# Fitting a nanobody to an EKC/KEOPS subunit

The target is an EKC/KEOPS complex subunit, or possibly one domain of it, from a Mucoromycota fungus. The site combines a helical face, hydrophobic in the middle and charged at the edges, with a neighboring strand.

Target sequence: MDKTITLEIPLPNERLATIAARVIEVDKELKADQVKRTIAAEGNILKVRFDCYTTKMLRVSVNSFLEYLTMVTRTMEAFQ

Starting nanobody: EVQLVESGGGLVQAGGSLRLSCVASGIDIEDNLVAWYRQPPGNERDWVATITDRILAYADSVKGRFTVSRDNAKNTLYLQMNSLEPEDTATYYCWDQDNDIWGQGTLVTVSS

Predicted structure:
């Protein structure tokens, strides 16, 4: 897989970043043989890497992840 | 029908600035994920930036120089590009993932 992107996403605090990383890590990629994702929290920064075979897969993976992260953060904020 | 229209591109010298606009119709950008991409000459479309109500995310190559924003009342996504470099030369696009719709693009040329 030679199509790669790394994202560093600042979140409001370390707790949110840690919980988001754990929640998203448990929800494995549906097409793991076509897309690889790693996710970790370092302080308030969520670090994510995608490896894909095609640029289209990379694009879809990044945007689906950002949409999902948005929903996770909304949910966590609503229950705090 | 969903339509995205980019504008604001042009020729600019290195170190300069441009502000791009992406006007959407047929969707609300508040409710849909619409992102900036760019296609350098002879290359594939690369992700540039995404904004949601919770997330601001940038490609490493533009972080600190580009700012994405939106005006929901005008249904418009913006990209403020500062400290432009020749490698920023590309056609810039908006992409709506849910409908798999691209705008026509706006060309940015950065000369040294």
């Amino acid at each position: 897989m030679d199509k790669t992107i790394t994202l560093e996403i600042p979140l409001p605090n370390e707790r949110l970043a840690t919980i988001a990383a754990r929640v998203i890590e448990v929800d494995k990629e549906l097409k793991a043989d076509q897309v690889k994702r790693t996710i970790a929290a370092e302080g308030n920064i969520l670090k994510v890497r995608f490896d894909c075979y095609t640029t289209k897969m990379l694009r879809v993976s990044v945007n689906s992840f950002l949409e999902y992260l948005t929903m996770v953060t909304r949910t966590m904020e609503a229950f705090q | 029908e969903v339509q995205l229209v980019e504008s604001g591109g042009g020729l600019v010298q290195a170190g300069g600035s441009l502000r791009l606009s992406c006007v959407a119709s047929g969707i609300d950008i508040e409710d849909n994920l619409v992102a900036w991409y760019r296609q350098p000459p002879g290359n594939e479309r690369d992700w540039v930036a995404t904004i949601t109500d919770r997330i601001l995310a940038y490609a490493d190559s533009v972080k600190g120089r580009f700012t994405v924003s939106r005006d929901n009342a005008k249904n418009t996504l913006y990209l403020q590009m500062n400290s432009l470099e020749p490698e920023d030369t590309a056609t810039y696009y908006c992409w709506d993932q849910d409908n798999d719709i691209w705008g026509q693009g706006t060309l940015v040329t950065v000369s040294s």

Numbering is sequential along each chain, not an antibody scheme. All structures and binding effects here are computed and would need testing at the bench. Each mutant is built on the best design so far and compared with it.

## The CDR loops on the helical face

The binder's Gln97, in CDR3, rests against target Asn63. Can Gln97 to Asn be regarded as beneficial? No, it is predicted to be inconsequential, and Gln stays. The shorter amide only grazes target Asn63 and Glu67, and a few contacts elsewhere fade at little apparent cost.

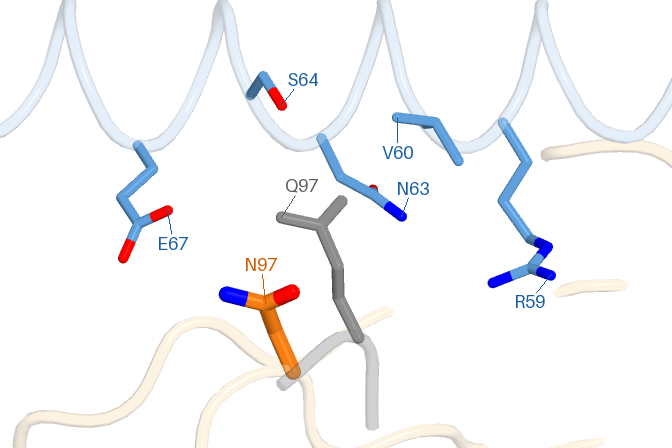
Gln97 to Asn near target Asn63 and Glu67, with the old side chain gray, the new one orange and target residues blue. Here and below, any dashes link polar atoms that lie close in one sampled model; a bond that most other predictions lack is treated as absent in the text.

In CDR2, Arg54 lies across target Thr70, Thr73 and Arg74 and forms a salt bridge with Glu77. True or false: Arg54 to Tyr makes binding less tight? True, the prediction is far worse. No reliable pose emerges, perhaps because a neutral ring cannot replace that charge pair.

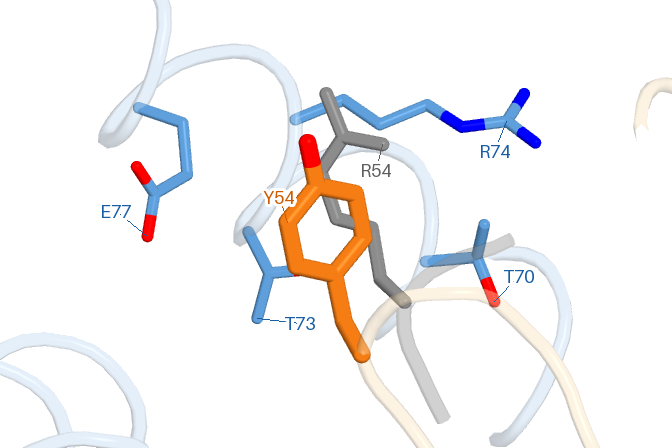
Arg54 to Tyr beside target Thr70, Thr73, Arg74 and Glu77.

Leu33, in CDR1, touches target Asn63, Leu66 and Glu67. Does Leu33 to Asp weaken or strengthen the association? It greatly weakens the predicted association, leaving no trustworthy pose. A carboxylate probably sits poorly between a hydrophobic leucine and a glutamate of like charge.

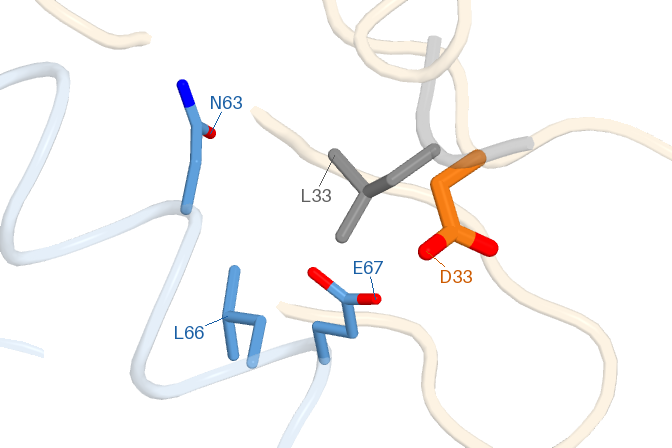
Leu33 to Asp beside target Asn63, Leu66 and Glu67.

## CDR2 between helix and strand

The binder's Ala57 sets its methyl group against target Leu66. Does Ala57 to Gly make a better binder? No, a much worse one by prediction. Glycine only skims target Glu8 and Ile9, and the binder's Leu33 also loses Leu66. New backbone hydrogen bonds to the target strand apparently cannot offset the lost hydrophobic cover and added flexibility.

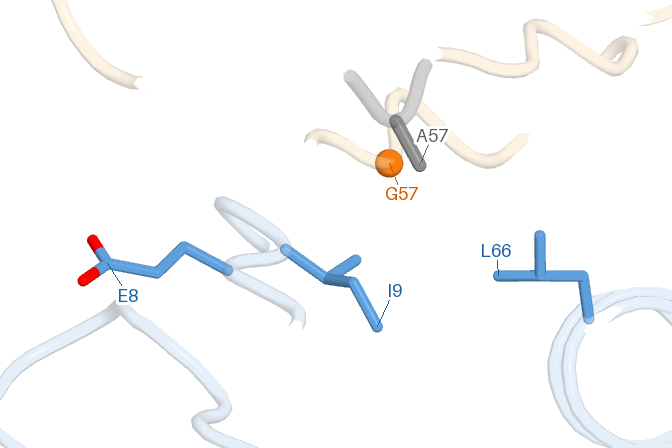
Ala57 to Gly near target Glu8, Ile9 and Leu66.

Leu33 meets target Asn63, Leu66 and Glu67, while the binder's Tyr58 has no lasting contact. Is Leu33 to Gln with Tyr58 to Ser better, worse or the same? Better in the model, and both are carried forward. Gln33 hydrogen-bonds to the backbone of target Asn63, although the binder's Tyr37 loses its bond to that residue. Ser58 and Asp60 pair backbone to backbone with target Glu8 and Thr6, much as strands join in a sheet. Either substitution could account for the gain.

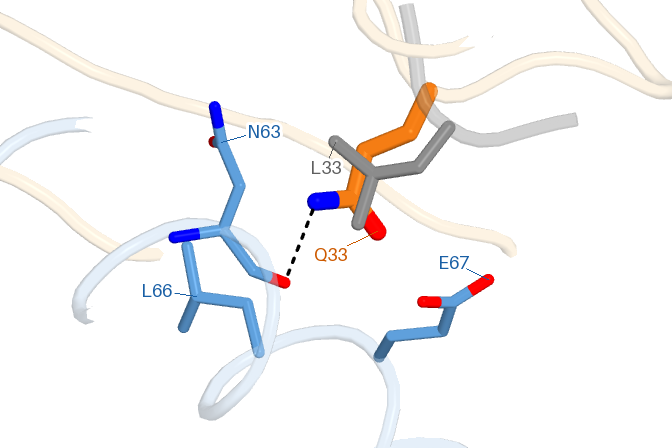
Leu33 to Gln beside target Asn63, Leu66 and Glu67.

The binder's Thr52 hydrogen-bonds to target Thr70, and Arg54 pairs with target Glu77. Can Thr52 to Val with Arg54 to Glu be considered beneficial? No, it is predicted to be severely detrimental, with no dependable pose. Valine lacks the hydroxyl and glutamate would face a like charge, so both are suspects.

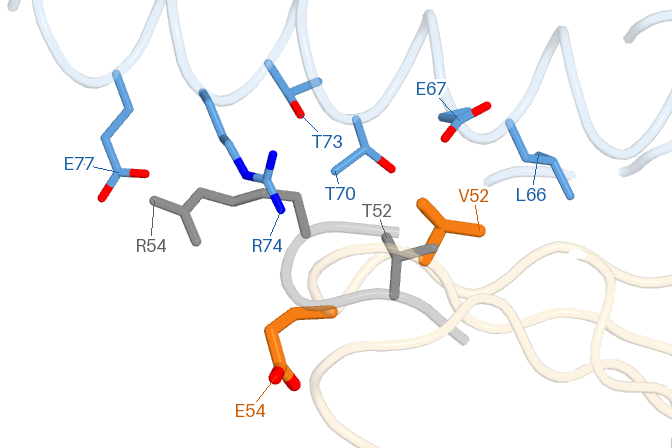
Thr52 to Val and Arg54 to Glu, laid onto the earlier design's pose, near target Thr70, Arg74 and Glu77.

Ile55 sits in CDR2 against target Ile9, Leu69 and Thr70. True or false: the Ile55 to Leu mutant binds less tightly? False, it is predicted to bind more tightly and becomes the best design so far. Leucine keeps Leu69 and Thr70 but lets go of Ile9. The contacts alone don't explain the gain, though branching farther from the backbone may suit this patch.

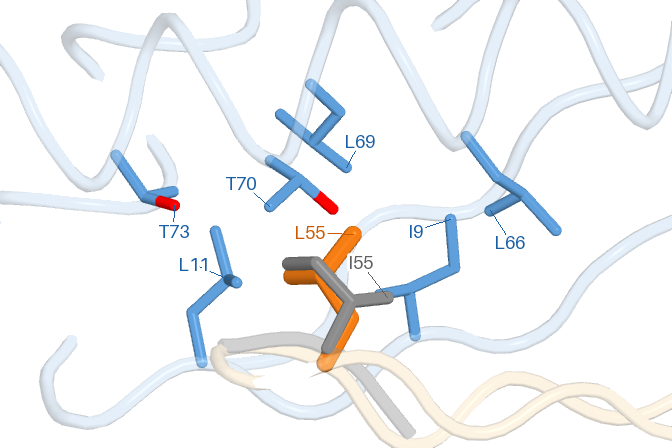
Ile55 to Leu among target Ile9, Leu11, Leu66, Leu69, Thr70 and Thr73.

The binder's Ser58 makes a backbone hydrogen bond with target Glu8. Does Ser58 to Gly weaken or strengthen the association? It weakens it sharply in the model. That bond disappears, and the binder's Ala59 and Asp60 shift their contacts along the strand. Glycine has the same backbone groups, but may be too flexible to hold them in place.

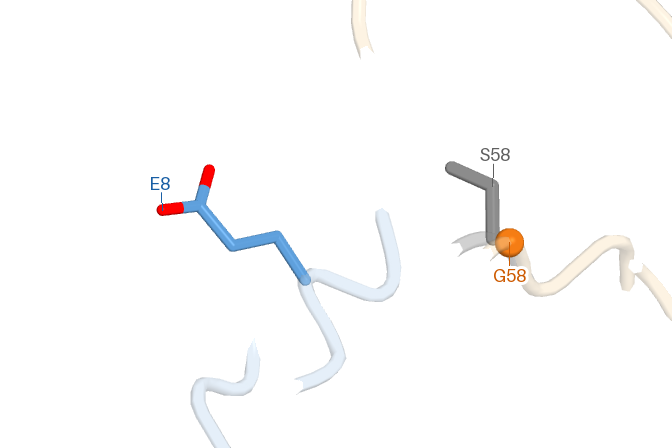
Ser58 to Gly beside target Glu8.

## Around Leu66 and Thr70 of the target

The binder's Thr50 leans on target Leu66. Does Thr50 to Asn make a better binder? No, the computed result is worse. Asparagine still reaches Leu66, but the binder's Trp47 no longer does, and Gln33 loses its bond to the target Asn63 backbone. An amide may be a poorer neighbor for leucine than threonine with its methyl group.

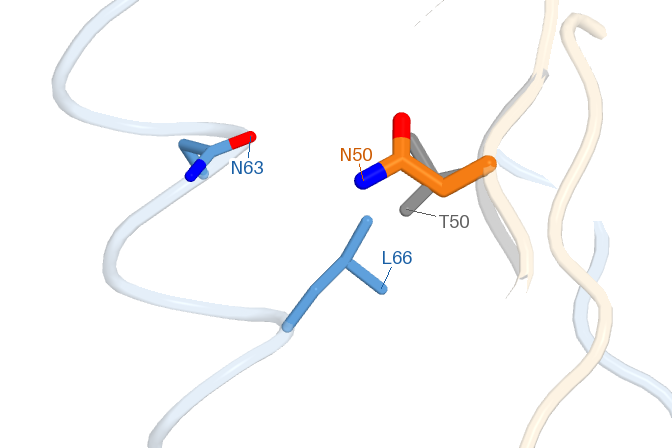
Thr50 to Asn near target Asn63 and Leu66.

In CDR2, Leu56 brushes target Glu8, Ile9 and Pro10, and Ala59 brushes Ile5 and Thr6. Is Leu56 to Tyr with Ala59 to Tyr better, worse or the same? Worse, by prediction. The rings settle on target Pro10 and Ile5, and new hydrogen bonds appear elsewhere, but the binder's Leu55 loses target Thr70 and Trp95 loses Arg59. The added bulk may displace existing contacts.

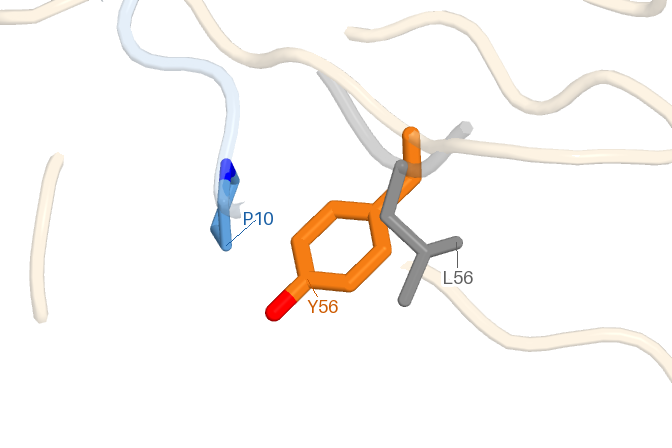
Leu56 to Tyr beside target Pro10.

Arg54 holds its salt bridge to target Glu77, while Asp98 in CDR3 lies near the like charge of target Glu67. Can Arg54 to Leu with Asp98 to Pro be counted as beneficial? No, it is predicted to be highly detrimental. Leucine touches target Thr73 and Arg74 but loses Thr70 and Glu77, and proline finds no stable partner. The missing salt bridge is a plausible cause, though proline could also distort CDR3.

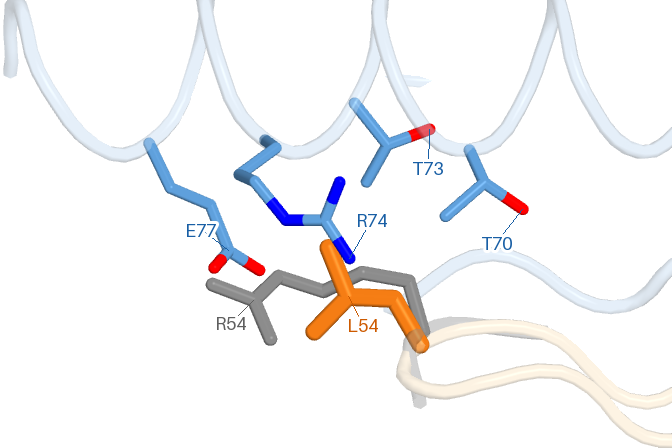
Arg54 to Leu beside target Thr70, Thr73, Arg74 and Glu77.

Thr52 both nestles against target Thr70 and hydrogen-bonds to it, and Asp98 is still near target Glu67. True or false: Thr52 to Asn with Asp98 to Arg binds less tightly? True, according to the model. Asparagine keeps the bond but loses the snug fit, and arginine never settles on Glu67. Reversing a charge seems to offer little unless the new side chain meets a partner.

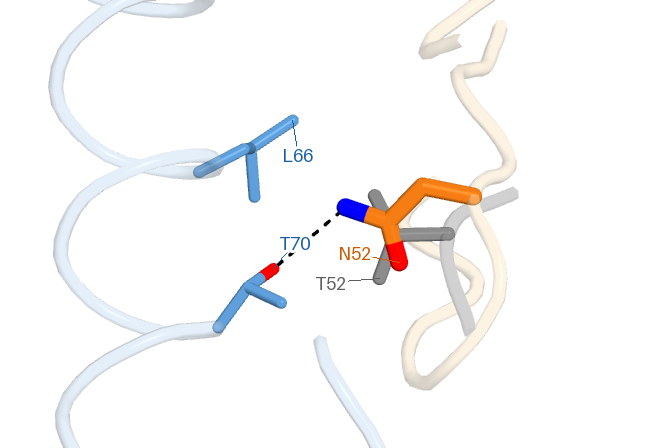
Thr52 to Asn near target Leu66 and Thr70.

## Along the helix from Asn63 to Glu77

The binder's Asp53 forms a salt bridge with target Arg74, and Gln97 now hydrogen-bonds to target Asn63. Does Asp53 to Lys with Gln97 to Asn weaken or strengthen the association? It strengthens the predicted association, and both substitutions are kept. Lysine gives up the salt bridge and only grazes target Thr70. Asn97 stays against Asn63 and hydrogen-bonds to target Glu67, whose backbone gains a bond from Gln33. These bonds may help, but Asn97 alone made no difference in the starting design, so the credit remains unsettled.

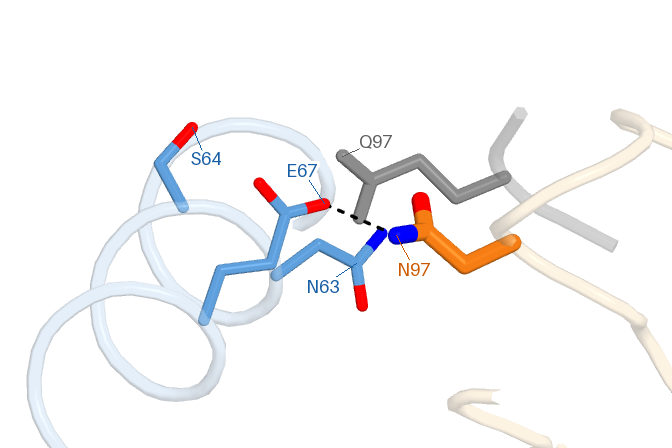
Gln97 to Asn near target Asn63, Ser64 and Glu67.

Gln33 now bonds to the backbone of target Asn63 and Glu67 and touches Leu66, while Asn97 meets Asn63 and bonds to Glu67. Does Gln33 to Leu with Asn97 to Tyr make a better binder? No, a far worse one in the model, with no convincing pose. Leucine was tolerated at the start, so the cause may be tyrosine's bulk or the loss of both amides together.

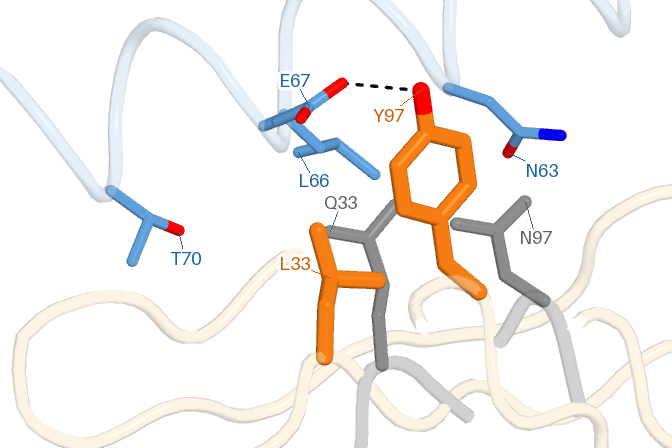
Gln33 to Leu and Asn97 to Tyr near target Asn63, Leu66, Glu67 and Thr70.

Arg54 reaches over target Thr70 and Arg74 to Glu77, and Leu55 covers target Leu69 and Thr70. Is Arg54 to His with Leu55 to Thr better, worse or the same? Much worse by prediction, and the binder cannot be placed reliably. Histidine is shorter and mostly neutral, while threonine offers less hydrophobic surface. Either could be responsible.

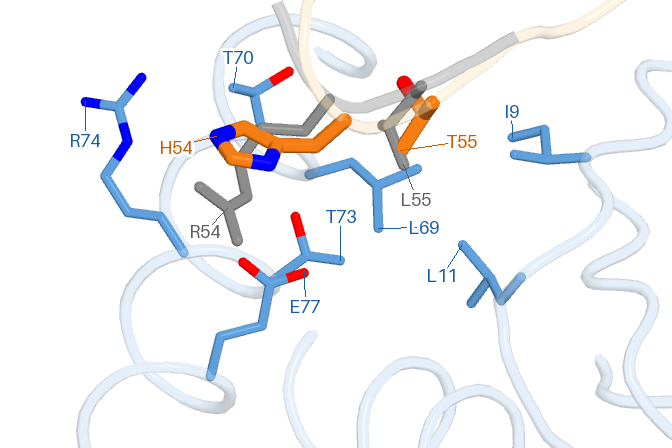
Arg54 to His and Leu55 to Thr near target Leu69, Thr70, Arg74 and Glu77.

The binder's Thr50 touches target Leu66, and Thr52 bonds to target Thr70. Can Thr50 to Ser with Thr52 to Gly be regarded as beneficial? No, the predicted effect is strongly detrimental. Serine hardly reaches Leu66, glycine holds no contact, and Gln33 loses its bond to the target Glu67 backbone. Trimming both side chains probably leaves a gap against the helix.

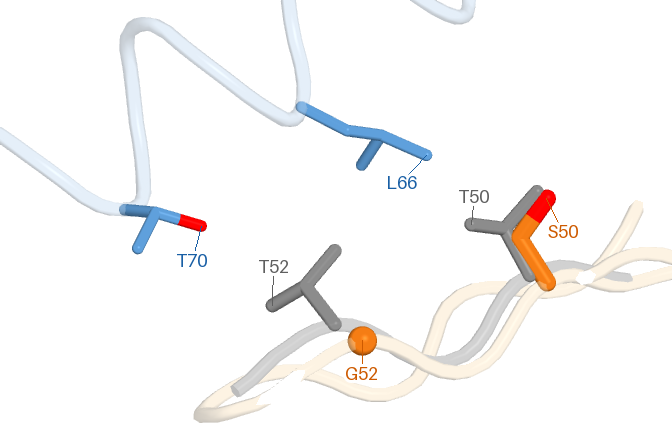
Thr50 to Ser and Thr52 to Gly near target Leu66 and Thr70.

Thr50 and Leu55 together cover target Leu66, Leu69 and Thr70. True or false: Thr50 to Pro with Leu55 to Phe binds less tightly? True, the prediction is far worse and yields no credible pose. Proline may disrupt the binder's backbone, or phenylalanine may be too large for the patch.

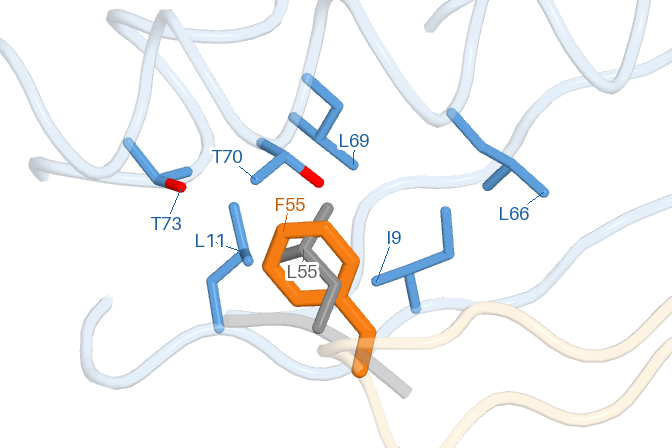
Leu55 to Phe among target Ile9, Leu11, Leu66, Leu69, Thr70 and Thr73.

## What this target wants from a binder

The best design overall carries Leu33 to Gln, Asp53 to Lys, Ile55 to Leu, Tyr58 to Ser and Gln97 to Asn. It is predicted to bind far better than the starting nanobody, with a confidently modelled interface.

Final nanobody: EVQLVESGGGLVQAGGSLRLSCVASGIDIEDNQVAWYRQPPGNERDWVATITKRLLASADSVKGRFTVSRDNAKNTLYLQMNSLEPEDTATYYCWDNDNDIWGQGTLVTVSS

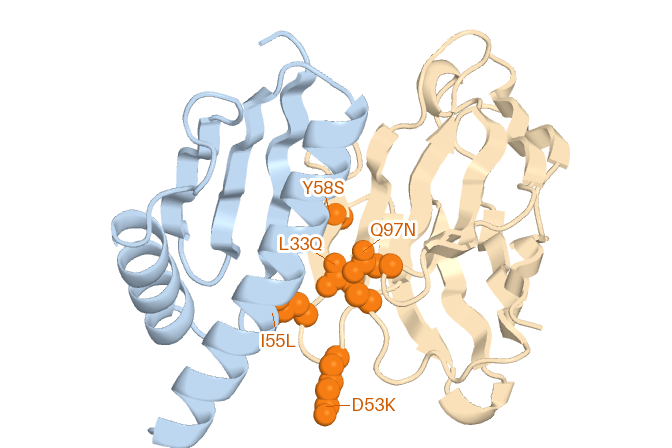
The final complex, with the target pale blue, the binder pale orange and side chains that differ from the start as orange spheres.

The predictions favor a close fit over the middle of the helical face: binder Thr50 and Ala57 on target Leu66, Thr52 bonded to Thr70, and Leu55 on Leu69 and Thr70. At the edges they favor Arg54 for its reach to target Glu77, and neutral amides at binder positions 33 and 97 beside Asn63 and Glu67. Ser58 and Asp60 supply backbone pairing with the target strand.

The framework contributes too, though no mutant tests it. Its Tyr37 and Trp102 join CDR3's Trp95 on target Arg59, Trp47 covers target Ile5, Leu7 and Val62, and Glu44 and Lys63 pair with target Lys3 and Glu8.

The predictions disfavor glycine at binder positions 57 and 58, aspartate at 33, asparagine at 50 and every replacement tried for Arg54. Replacing Thr52 or adding aromatic bulk at 55, 56, 59 or 97 also fares poorly, though that evidence comes only from paired substitutions.